# Recognition of an avian lectin-like receptor by a helical minibinder

The starting design was an 81-residue minibinder that laid two helices and a loop against killer cell lectin-like receptor subfamily B member 1F from Passeriformes. All structures and binding outcomes described here were computed, and none was measured.

Target sequence: MAENVINSDLNLPEPPRARLHTIPDGQGCPPPWKKHGRKCYFFSPERESKDWNASRAECTAMDSDLLVIDSKKELSYLLSQSIQNYYLLGLTRSPEEQKWKWINNVEHDPAMFHISGPYRDYQCTVIGYGEVQTAPCGGSTTTQNMCEKAATISNRHL

Starting binder sequence: MLEALSEEDIDRVIELLKRRFQEVERRAERRGSATPEEAEEIAELLRLLARLARFEFYPPSPEELREAARQVERFLEAVAQ

Folding the sequences together gives this model.
Amino acid sequence: MAENVINSDLNLPEPPRARLHTIPDGQGCPPPWKKHGRKCYFFSPERESKDWNASRAECTAMDSDLLVIDSKKELSYLLSQSIQNYYLLGLTRSPEEQKWKWINNVEHDPAMFHISGPYRDYQCTVIGYGEVQTAPCGGSTTTQNMCEKAATISNRHL
Amino acid sequence: MLEALSEEDIDRVIELLKRRFQEVERRAERRGSATPEEAEEIAELLRLLARLARFEFYPPSPEELREAARQVERFLEAVAQ
Repeated sequence: MAENVINSDLNLPEPPRARLHTIPDGQGCPPPWKKHGRKCYFFSPERESKDWNASRAECTAMDSDLLVIDSKKELSYLLSQSIQNYYLLGLTRSPEEQKWKWINNVEHDPAMFHISGPYRDYQCTVIGYGEVQTAPCGGSTTTQNMCEKAATISNRHL
Repeated sequence: MLEALSEEDIDRVIELLKRRFQEVERRAERRGSATPEEAEEIAELLRLLARLARFEFYPPSPEELREAARQVERFLEAVAQ
């Protein structure tokens, strides 16, 4: 018998809100966020030309961040969710080093996935249509934002 | 044989193929399973979509455009009854 002993907001000190903004008991992620494993994912429907920094700021305004892919299982899930869209990742490289690093400062492991694309001046990445590709950091009208945050789980400290 | 696809043509073809994909998928879902023909069409649609969508970030050569146009044309001819 599984017991949900902890129901919480996502560890944020927030004022009382309408039910629409509260994580329902037992779900771990508020609608319209999708739960997979220990994370909640928001797939933005908007196709606006925002640069990488503006896209990240949108995520932090929702108490989240751009995606960091940290397992092949997560990669498989994200590929299944992006078969007809491009979504921005929290994976960039500097022009000087040309090494891909996640926003949590972990260097990308090429054994996890290949990053396609011939243009060395593309310093950002997108996931979509079965692959991860380089992308311009200034934005594109074909790229949608995607945010992640930790899911609320049983026995998790508040 | 086929005109080179322009940027506007690529976007229009992508939207057309997405609409077809949704129609086939919806039909299979109502039935509760996909026929072998529907599964093959879905696989072809996804392959074409992936090829075309990549051009939005990596401009294709004229040869790549002609090949893509031919593949789309063959697909559209095959699904027309």

On the binder's first helix, K18 and F21 met target Q84, with K18 also near the like charge of target R47. On the second, A50 and A53 lay against target Y129, R54 formed a salt bridge with target E131, and E56 touched target T142. Binder F57 rested among target Y86, V126, A135 and P136. In the following loop, binder Y58 lay along target G117, P118, Y119, Y122 and Q133 and hydrogen-bonded to target T134 and the S116 backbone.

## 1. Binder positions 21 and 46

Put simply, F to I at position 21 with L to F at position 46 made the binder stick less tightly in the prediction. Binder F21 had rested on target Q84, while L46 had grazed target I83. The new design could not be placed reliably, so it was unclear whether removing one ring or adding another did the harm. The starting design remained the current lead.

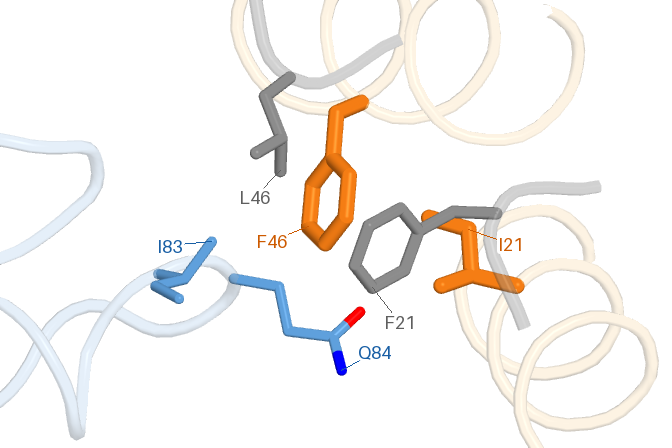
F to I at position 21 and L to F at position 46 near target I83 and Q84, with old side chains gray, new ones orange and target residues blue. The close-ups each come from a single predicted structure, whose polar contacts are dashed; the text counts only contacts that most of the models share.

## 2. Binder positions 56 and 58

As long as E to L at position 56 and Y to A at position 58 were included, the binder was predicted to fall far short of the current lead. No dependable pose emerged. Alanine could supply neither the tyrosine's broad contact with the target loop nor its hydrogen-bonding hydroxyl, a plausible cause, although the edit beside target T142 was not tested separately.

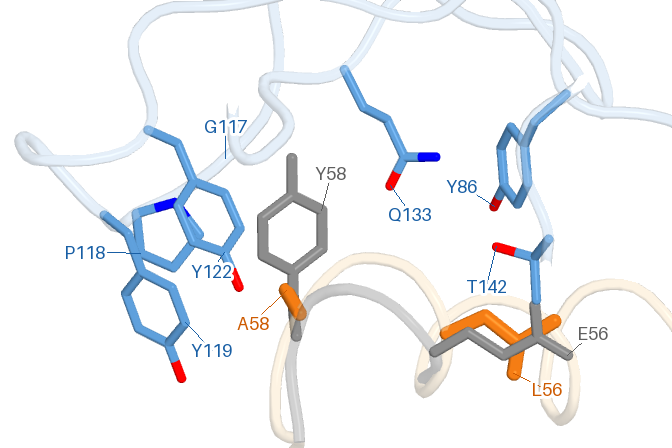
E to L at position 56 and Y to A at position 58, overlaid on the earlier pose near target Y119, Y122 and T142.

## 3. Binder positions 50 and 54

With the current lead as the baseline, A to L at position 50 and R to K at position 54 sharply lowered predicted affinity. The binding geometry became uncertain. Leucine may have fitted poorly against target Y129, or lysine may have been a poor substitute for arginine's longer, forked side chain in pairing with target E131.

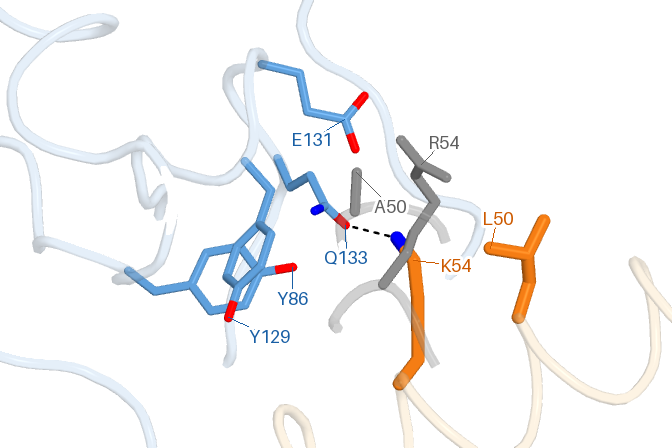
A to L at position 50 and R to K at position 54 near target Y129 and E131.

## 4. Binder positions 50 and 56

A to R at position 50 with E to L at position 56 made the modelled binder stick more tightly. Binder R50 kept the contact with target Y129 and added a hydrogen bond to its backbone, while L56 lay against target T142 as the glutamate had, without the charge. Elsewhere, binder F21 gained contact with target I83, and binder Q22 hydrogen-bonded to target Q84. Either edit could have supplied the gain, and both passed into the current lead.

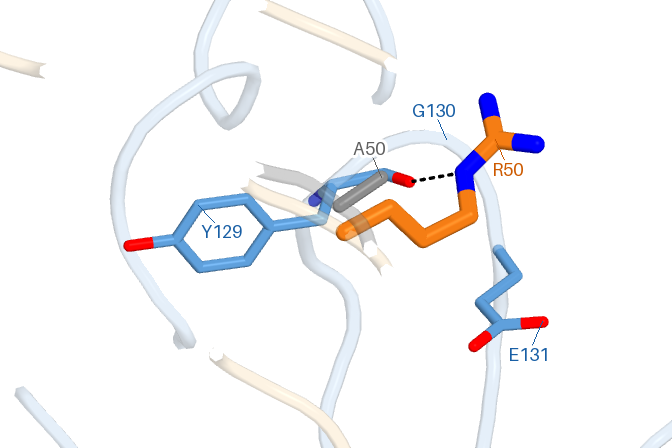
A to R at position 50 beside target Y129, G130 and E131.

## 5. Binder positions 50 and 53

With R to K at position 50 and A to I at position 53 included, the binder was expected to underperform the current lead badly. It found no convincing placement. Binder A53 had sat against target Y86 and Y129, where a branched side chain may have lacked room, and lysine may have missed arginine's bond to the target backbone.

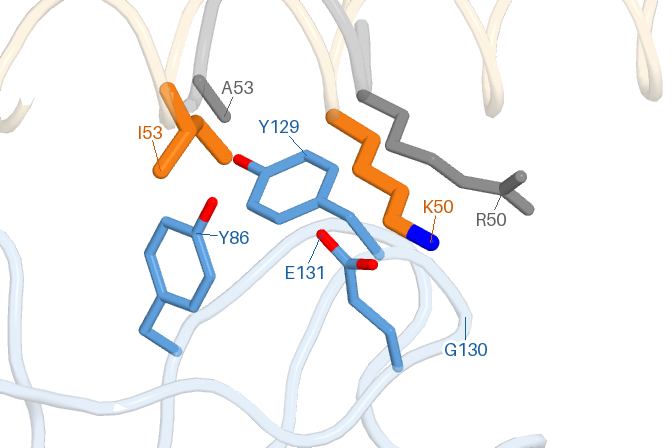
R to K at position 50 and A to I at position 53, overlaid on the earlier pose near target Y86 and Y129.

## 6. Binder positions 57 and 58

Relative to the current lead, F to A at position 57 and Y to L at position 58 greatly reduced computed affinity. The two rings had covered neighbouring target patches, around Y86 and around Y119. Removing both probably stripped away much of the buried surface, though there was no trustworthy pose to confirm it.

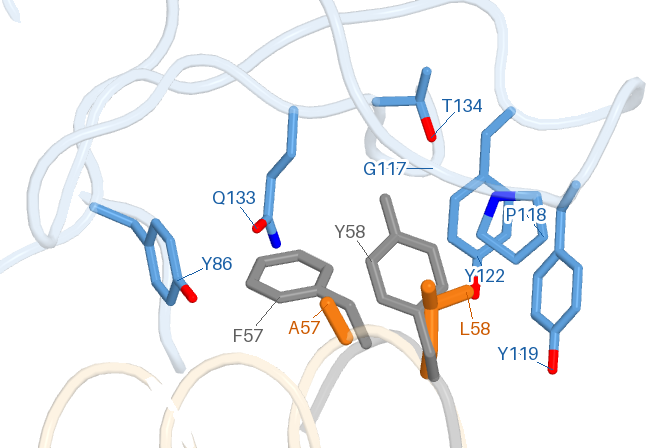
F to A at position 57 and Y to L at position 58, overlaid on the earlier pose near target Y86, Y119 and Y122.

## 7. Binder positions 11 and 57

In short, D to K at position 11 with F to L at position 57 tightened predicted binding. Binder D11 had lacked a steady partner, whereas the longer lysine hydrogen-bonded to target T141. Binder L57 kept the contact with target Y86 and the backbone hydrogen bond to target Y122, exchanging target V126, A135 and P136 for T142. A ring therefore seemed dispensable here. Although binder Q22 lost its bond to target Q84, this design became the current lead.

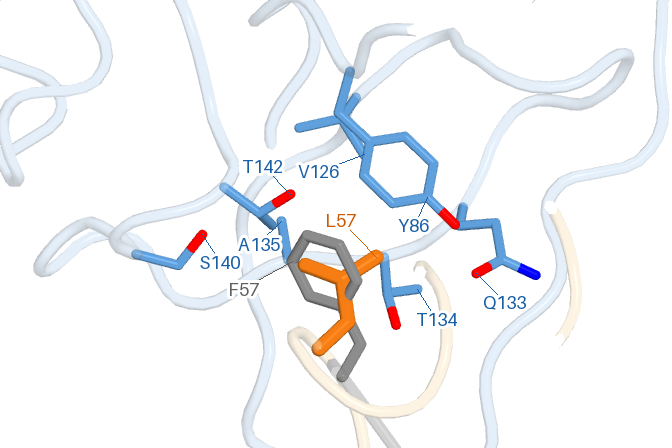
F to L at position 57 among target Y86, V126, A135 and T142.

## 8. Binder positions 21 and 22

As long as it carried F to Y at position 21 and Q to N at position 22, the binder was predicted to outbind the current lead. Binder Y21 leaned on target Q84 as phenylalanine had, and N22 hydrogen-bonded to that residue where glutamine had only brushed it. The shorter amide may have been better positioned, although its effect was not isolated. Both edits were kept.

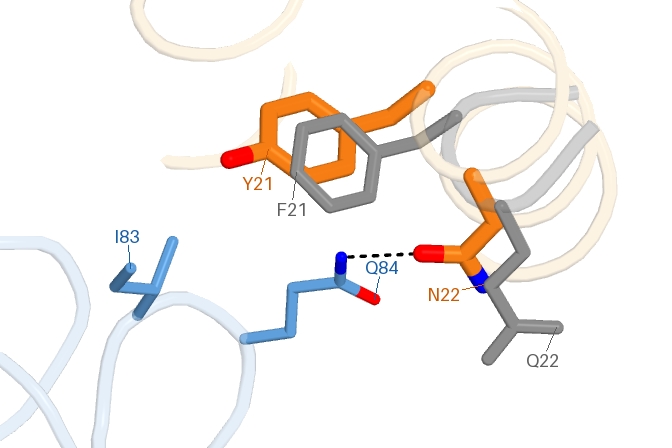
F to Y at position 21 and Q to N at position 22 beside target I83 and Q84.

## 9. Binder positions 57 and 59

Against the current lead, L to Q at position 57 and P to M at position 59 lowered modelled affinity steeply. The pose was unresolved. Glutamine may have been too polar for the site beside target Y86. Binder P59 had only skimmed target Y119, but its rigid ring may have steadied the loop carrying binder Y58.

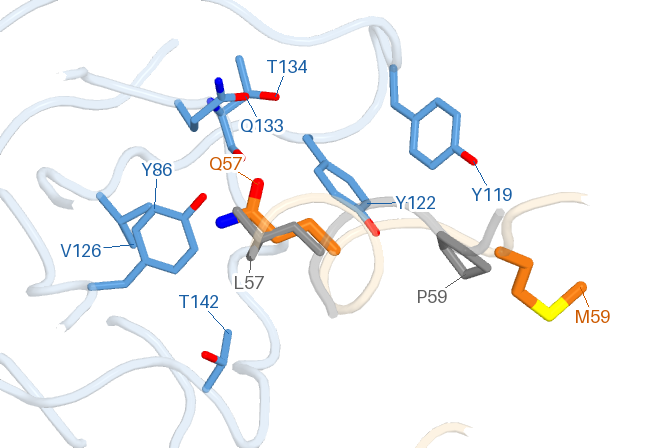
L to Q at position 57 and P to M at position 59, overlaid on the earlier pose near target Y86, Y119 and Y122.

## 10. Binder positions 54 and 56

Put simply, R to A at position 54 with L to M at position 56 loosened predicted binding. Alanine gave up the salt bridge to target E131 and scarcely reached target Y86, while methionine still met target T142. Binder R50 took over the salt bridge but lost its bond to the target Y129 backbone. Binder K11 and L57 also let go of target T141 and T142, respectively. One arginine apparently could not do the work of two.

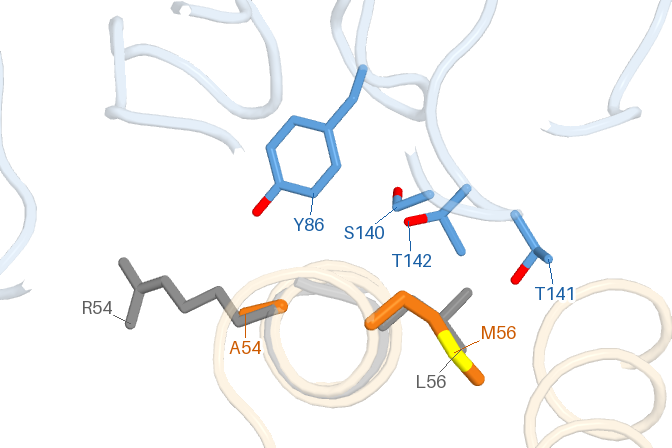
R to A at position 54 and L to M at position 56 near target Y86 and T142, with the old binder overlaid on the new pose.

## 11. Binder positions 56 and 57

With L to M at position 56 and L to E at position 57 in place, the binder was expected to trail the current lead by a wide margin. Both leucines had touched target T142, and binder L57 also target Y86. No reliable complex was obtained, but the cost of burying a carboxylate in a leucine's place offered a likely explanation.

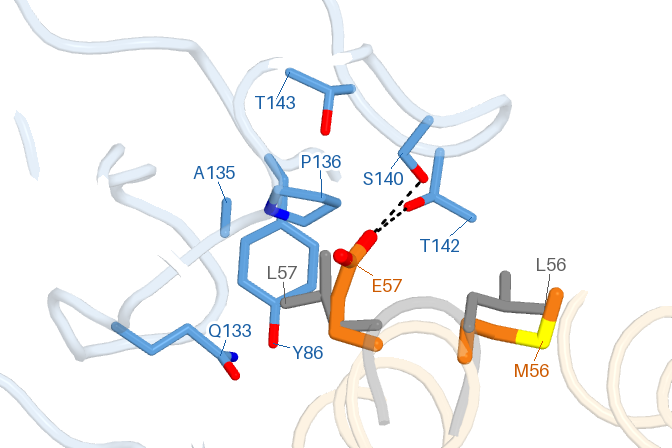
L to M at position 56 and L to E at position 57 near target Y86, P136 and T142.

## 12. Binder positions 6 and 14

With the current lead as the baseline, S to T at position 6 and I to L at position 14 raised predicted affinity. Neither position held a steady contact with the target before or after, so the contacts did not explain the gain. Both edits were carried forward.

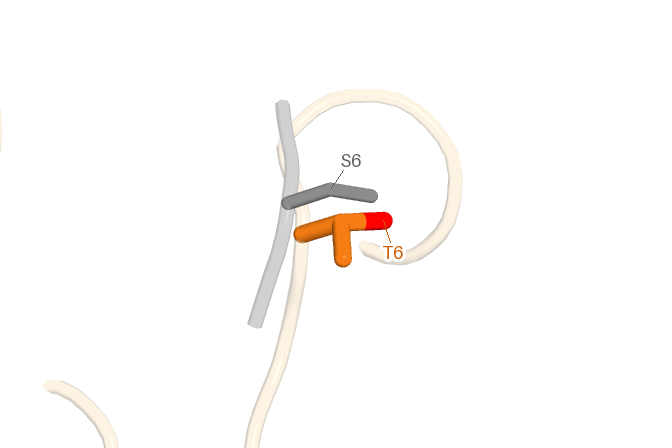
S to T at position 6, with no target residue near enough to be drawn.

## 13. Binder positions 1 and 58

M to P at position 1 with Y to E at position 58 made the modelled binder stick far less tightly. Position 1 had no steady partner in either form. Binder E58 still touched target P118 and Y119, but lost the tyrosine's contacts with target G117 and Y122 and its hydrogen bonds to target Q133 and T134. A new bond from binder R54 to target Q133 evidently did not compensate.

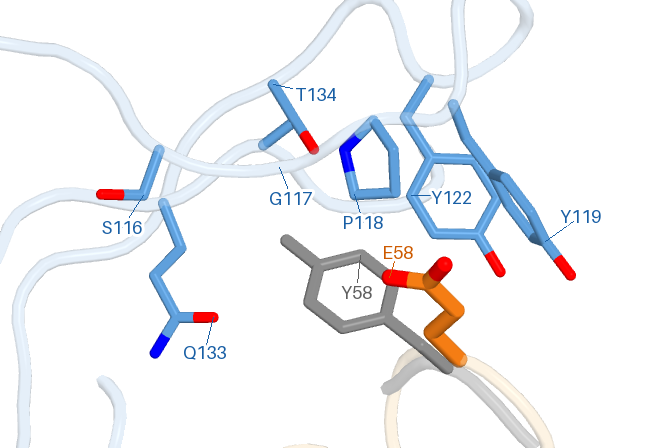
Y to E at position 58 near target P118, Y119, Q133 and T134.

## 14. Binder positions 58 and 62

As long as Y to E at position 58 and P to E at position 62 were present, the binder was predicted to lag far behind the current lead. Its placement was uncertain. Binder P62, in the third helix, had made no lasting target contact, which pointed toward the lost tyrosine, although an effect on that helix could not be excluded.

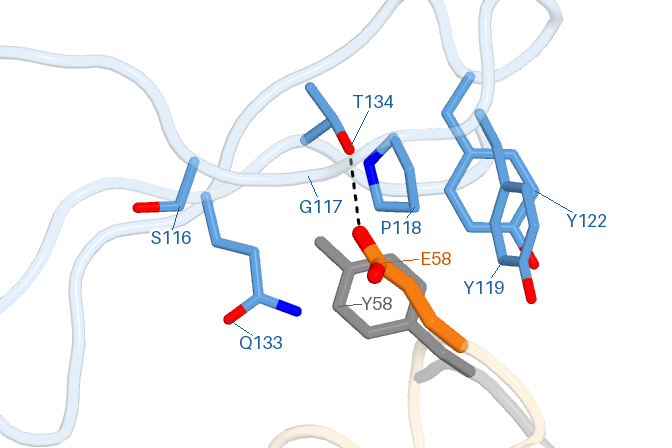
Y to E at position 58 beside target S116, G117, P118 and Y119.

## 15. Binder positions 42 and 58

Compared with the current lead, I to L at position 42 and Y to E at position 58 cut computed affinity severely. Position 42 stayed out of the interface. Binder E58 reached target P118, Y119 and Y122 but made none of the tyrosine's hydrogen bonds, suggesting that touching this loop was not enough. New contacts from binder L46 to target Y129 and binder R54 to target Q133 did not rescue the design.

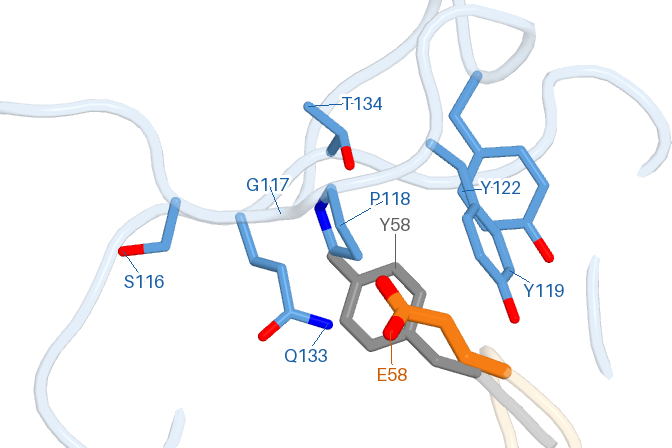
Y to E at position 58 near target P118, Y119 and Y122.

## 16. Binder positions 3 and 58

In plain terms, E to R at position 3 with Y to E at position 58 left predicted binding much weaker. Position 3 made no steady contact, binder E58 retained only target P118 and Y119, and binder R50 slipped off target E131. The same glutamate had now fared badly alongside four different edits outside the interface, strongly implicating position 58.

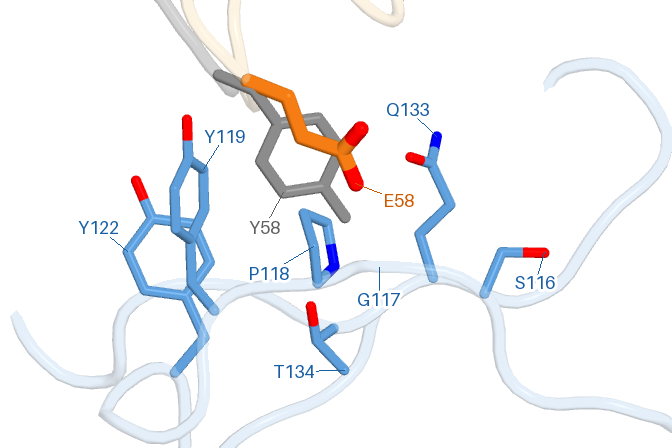
Y to E at position 58 among target P118, Y119, Y122 and T134.

## 17. Binder positions 21 and 49

Carrying Y to T at position 21 and L to I at position 49, the binder was expected to underperform the current lead heavily. Binder Y21 had rested on target Q84, and binder L49 on target Y129. Both replacements branch close to the backbone, which may have spoiled those fits or strained the helices, but no credible pose was available to decide.

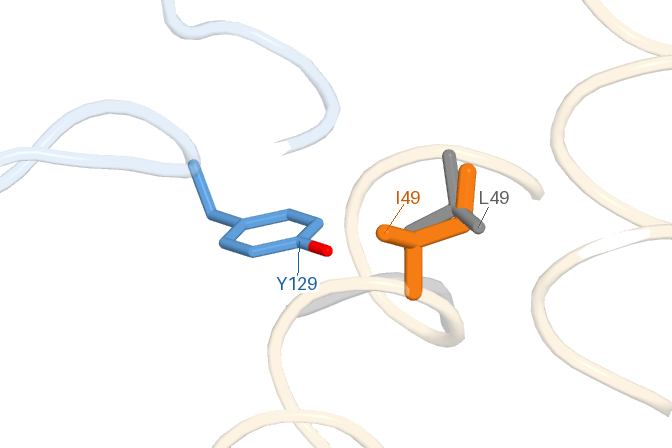
L to I at position 49, overlaid on the earlier pose beside target Y129.

## 18. Binder positions 50 and 58

From the baseline of the current lead, R to F at position 50 and Y to D at position 58 drastically lowered predicted affinity. The complex was poorly defined. Phenylalanine's side chain could not donate arginine's hydrogen bond to target Y129, and aspartate lacked the tyrosine's reach and flat surface, so both edits may have contributed.

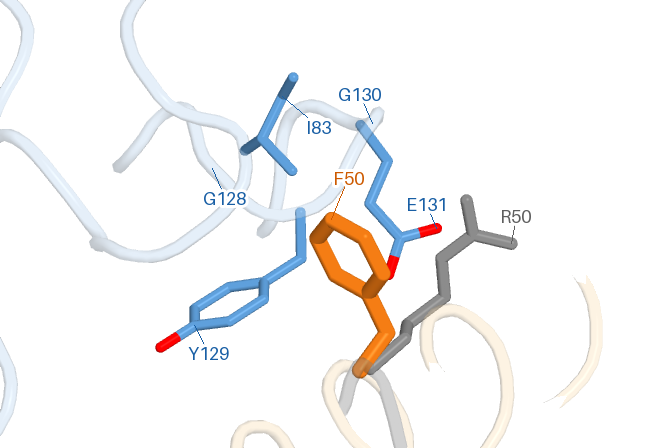
R to F at position 50, overlaid on the earlier pose near target Y129, G130 and E131.

## 19. Binder positions 7 and 57

Put simply, E to K at position 7 with L to A at position 57 made the modelled binder hold far less tightly. Binder E7 had hydrogen-bonded to target T141, and binder L57 had lain against target Y86 and T142. Alanine probably left a gap, and the charge reversal may have added to the loss, but the new arrangement could not be established.

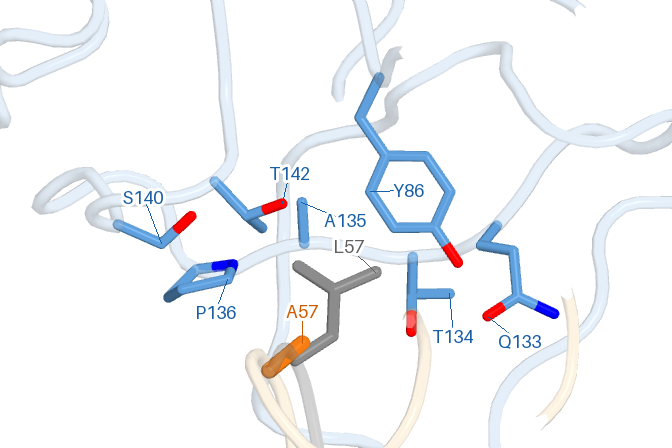
L to A at position 57, overlaid on the earlier pose near target Y86 and T142.

## The resulting design

Design 12 was the best overall, with a confidently modelled interface and far better predicted binding than the start. It combined the edits of designs 4, 7, 8 and 12, giving the binder T6, K11, L14, Y21, N22, R50, L56 and L57.

Final binder sequence: MLEALTEEDIKRVLELLKRRYNEVERRAERRGSATPEEAEEIAELLRLLRRLARFLLYPPSPEELREAARQVERFLEAVAQ

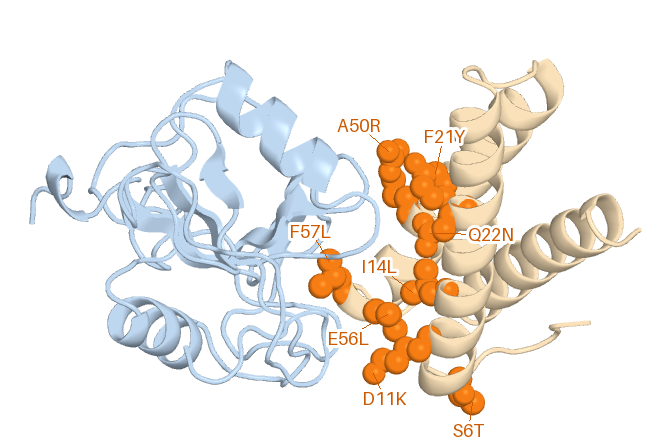
The final complex, with the target pale blue, the binder pale orange and side chains that differ from the start as orange spheres.

## What this target wants from a binder

The predictions most clearly favored tyrosine at binder position 58, with its ring against the target loop from G117 to Y122 and hydrogen bonds to target Q133 and T134. Beside it, they favored a sizeable hydrophobic residue at position 57, such as leucine, against target Y86.

Along the second helix, the preferred designs had arginines at positions 50 and 54, one for the target Y129 backbone and one for target E131, with a small alanine at position 53 and leucines at positions 49 and 56. On the first helix, an aromatic residue at position 21 and asparagine at position 22 met target Q84, while binder E7 and K11 hydrogen-bonded to target T141.

The predictions disfavored designs with acidic or aliphatic residues at position 58, small or polar ones at position 57, added bulk at position 53, or either arginine replaced. Because the edits came in pairs, these preferences remained inferences, firmest at positions 57 and 58.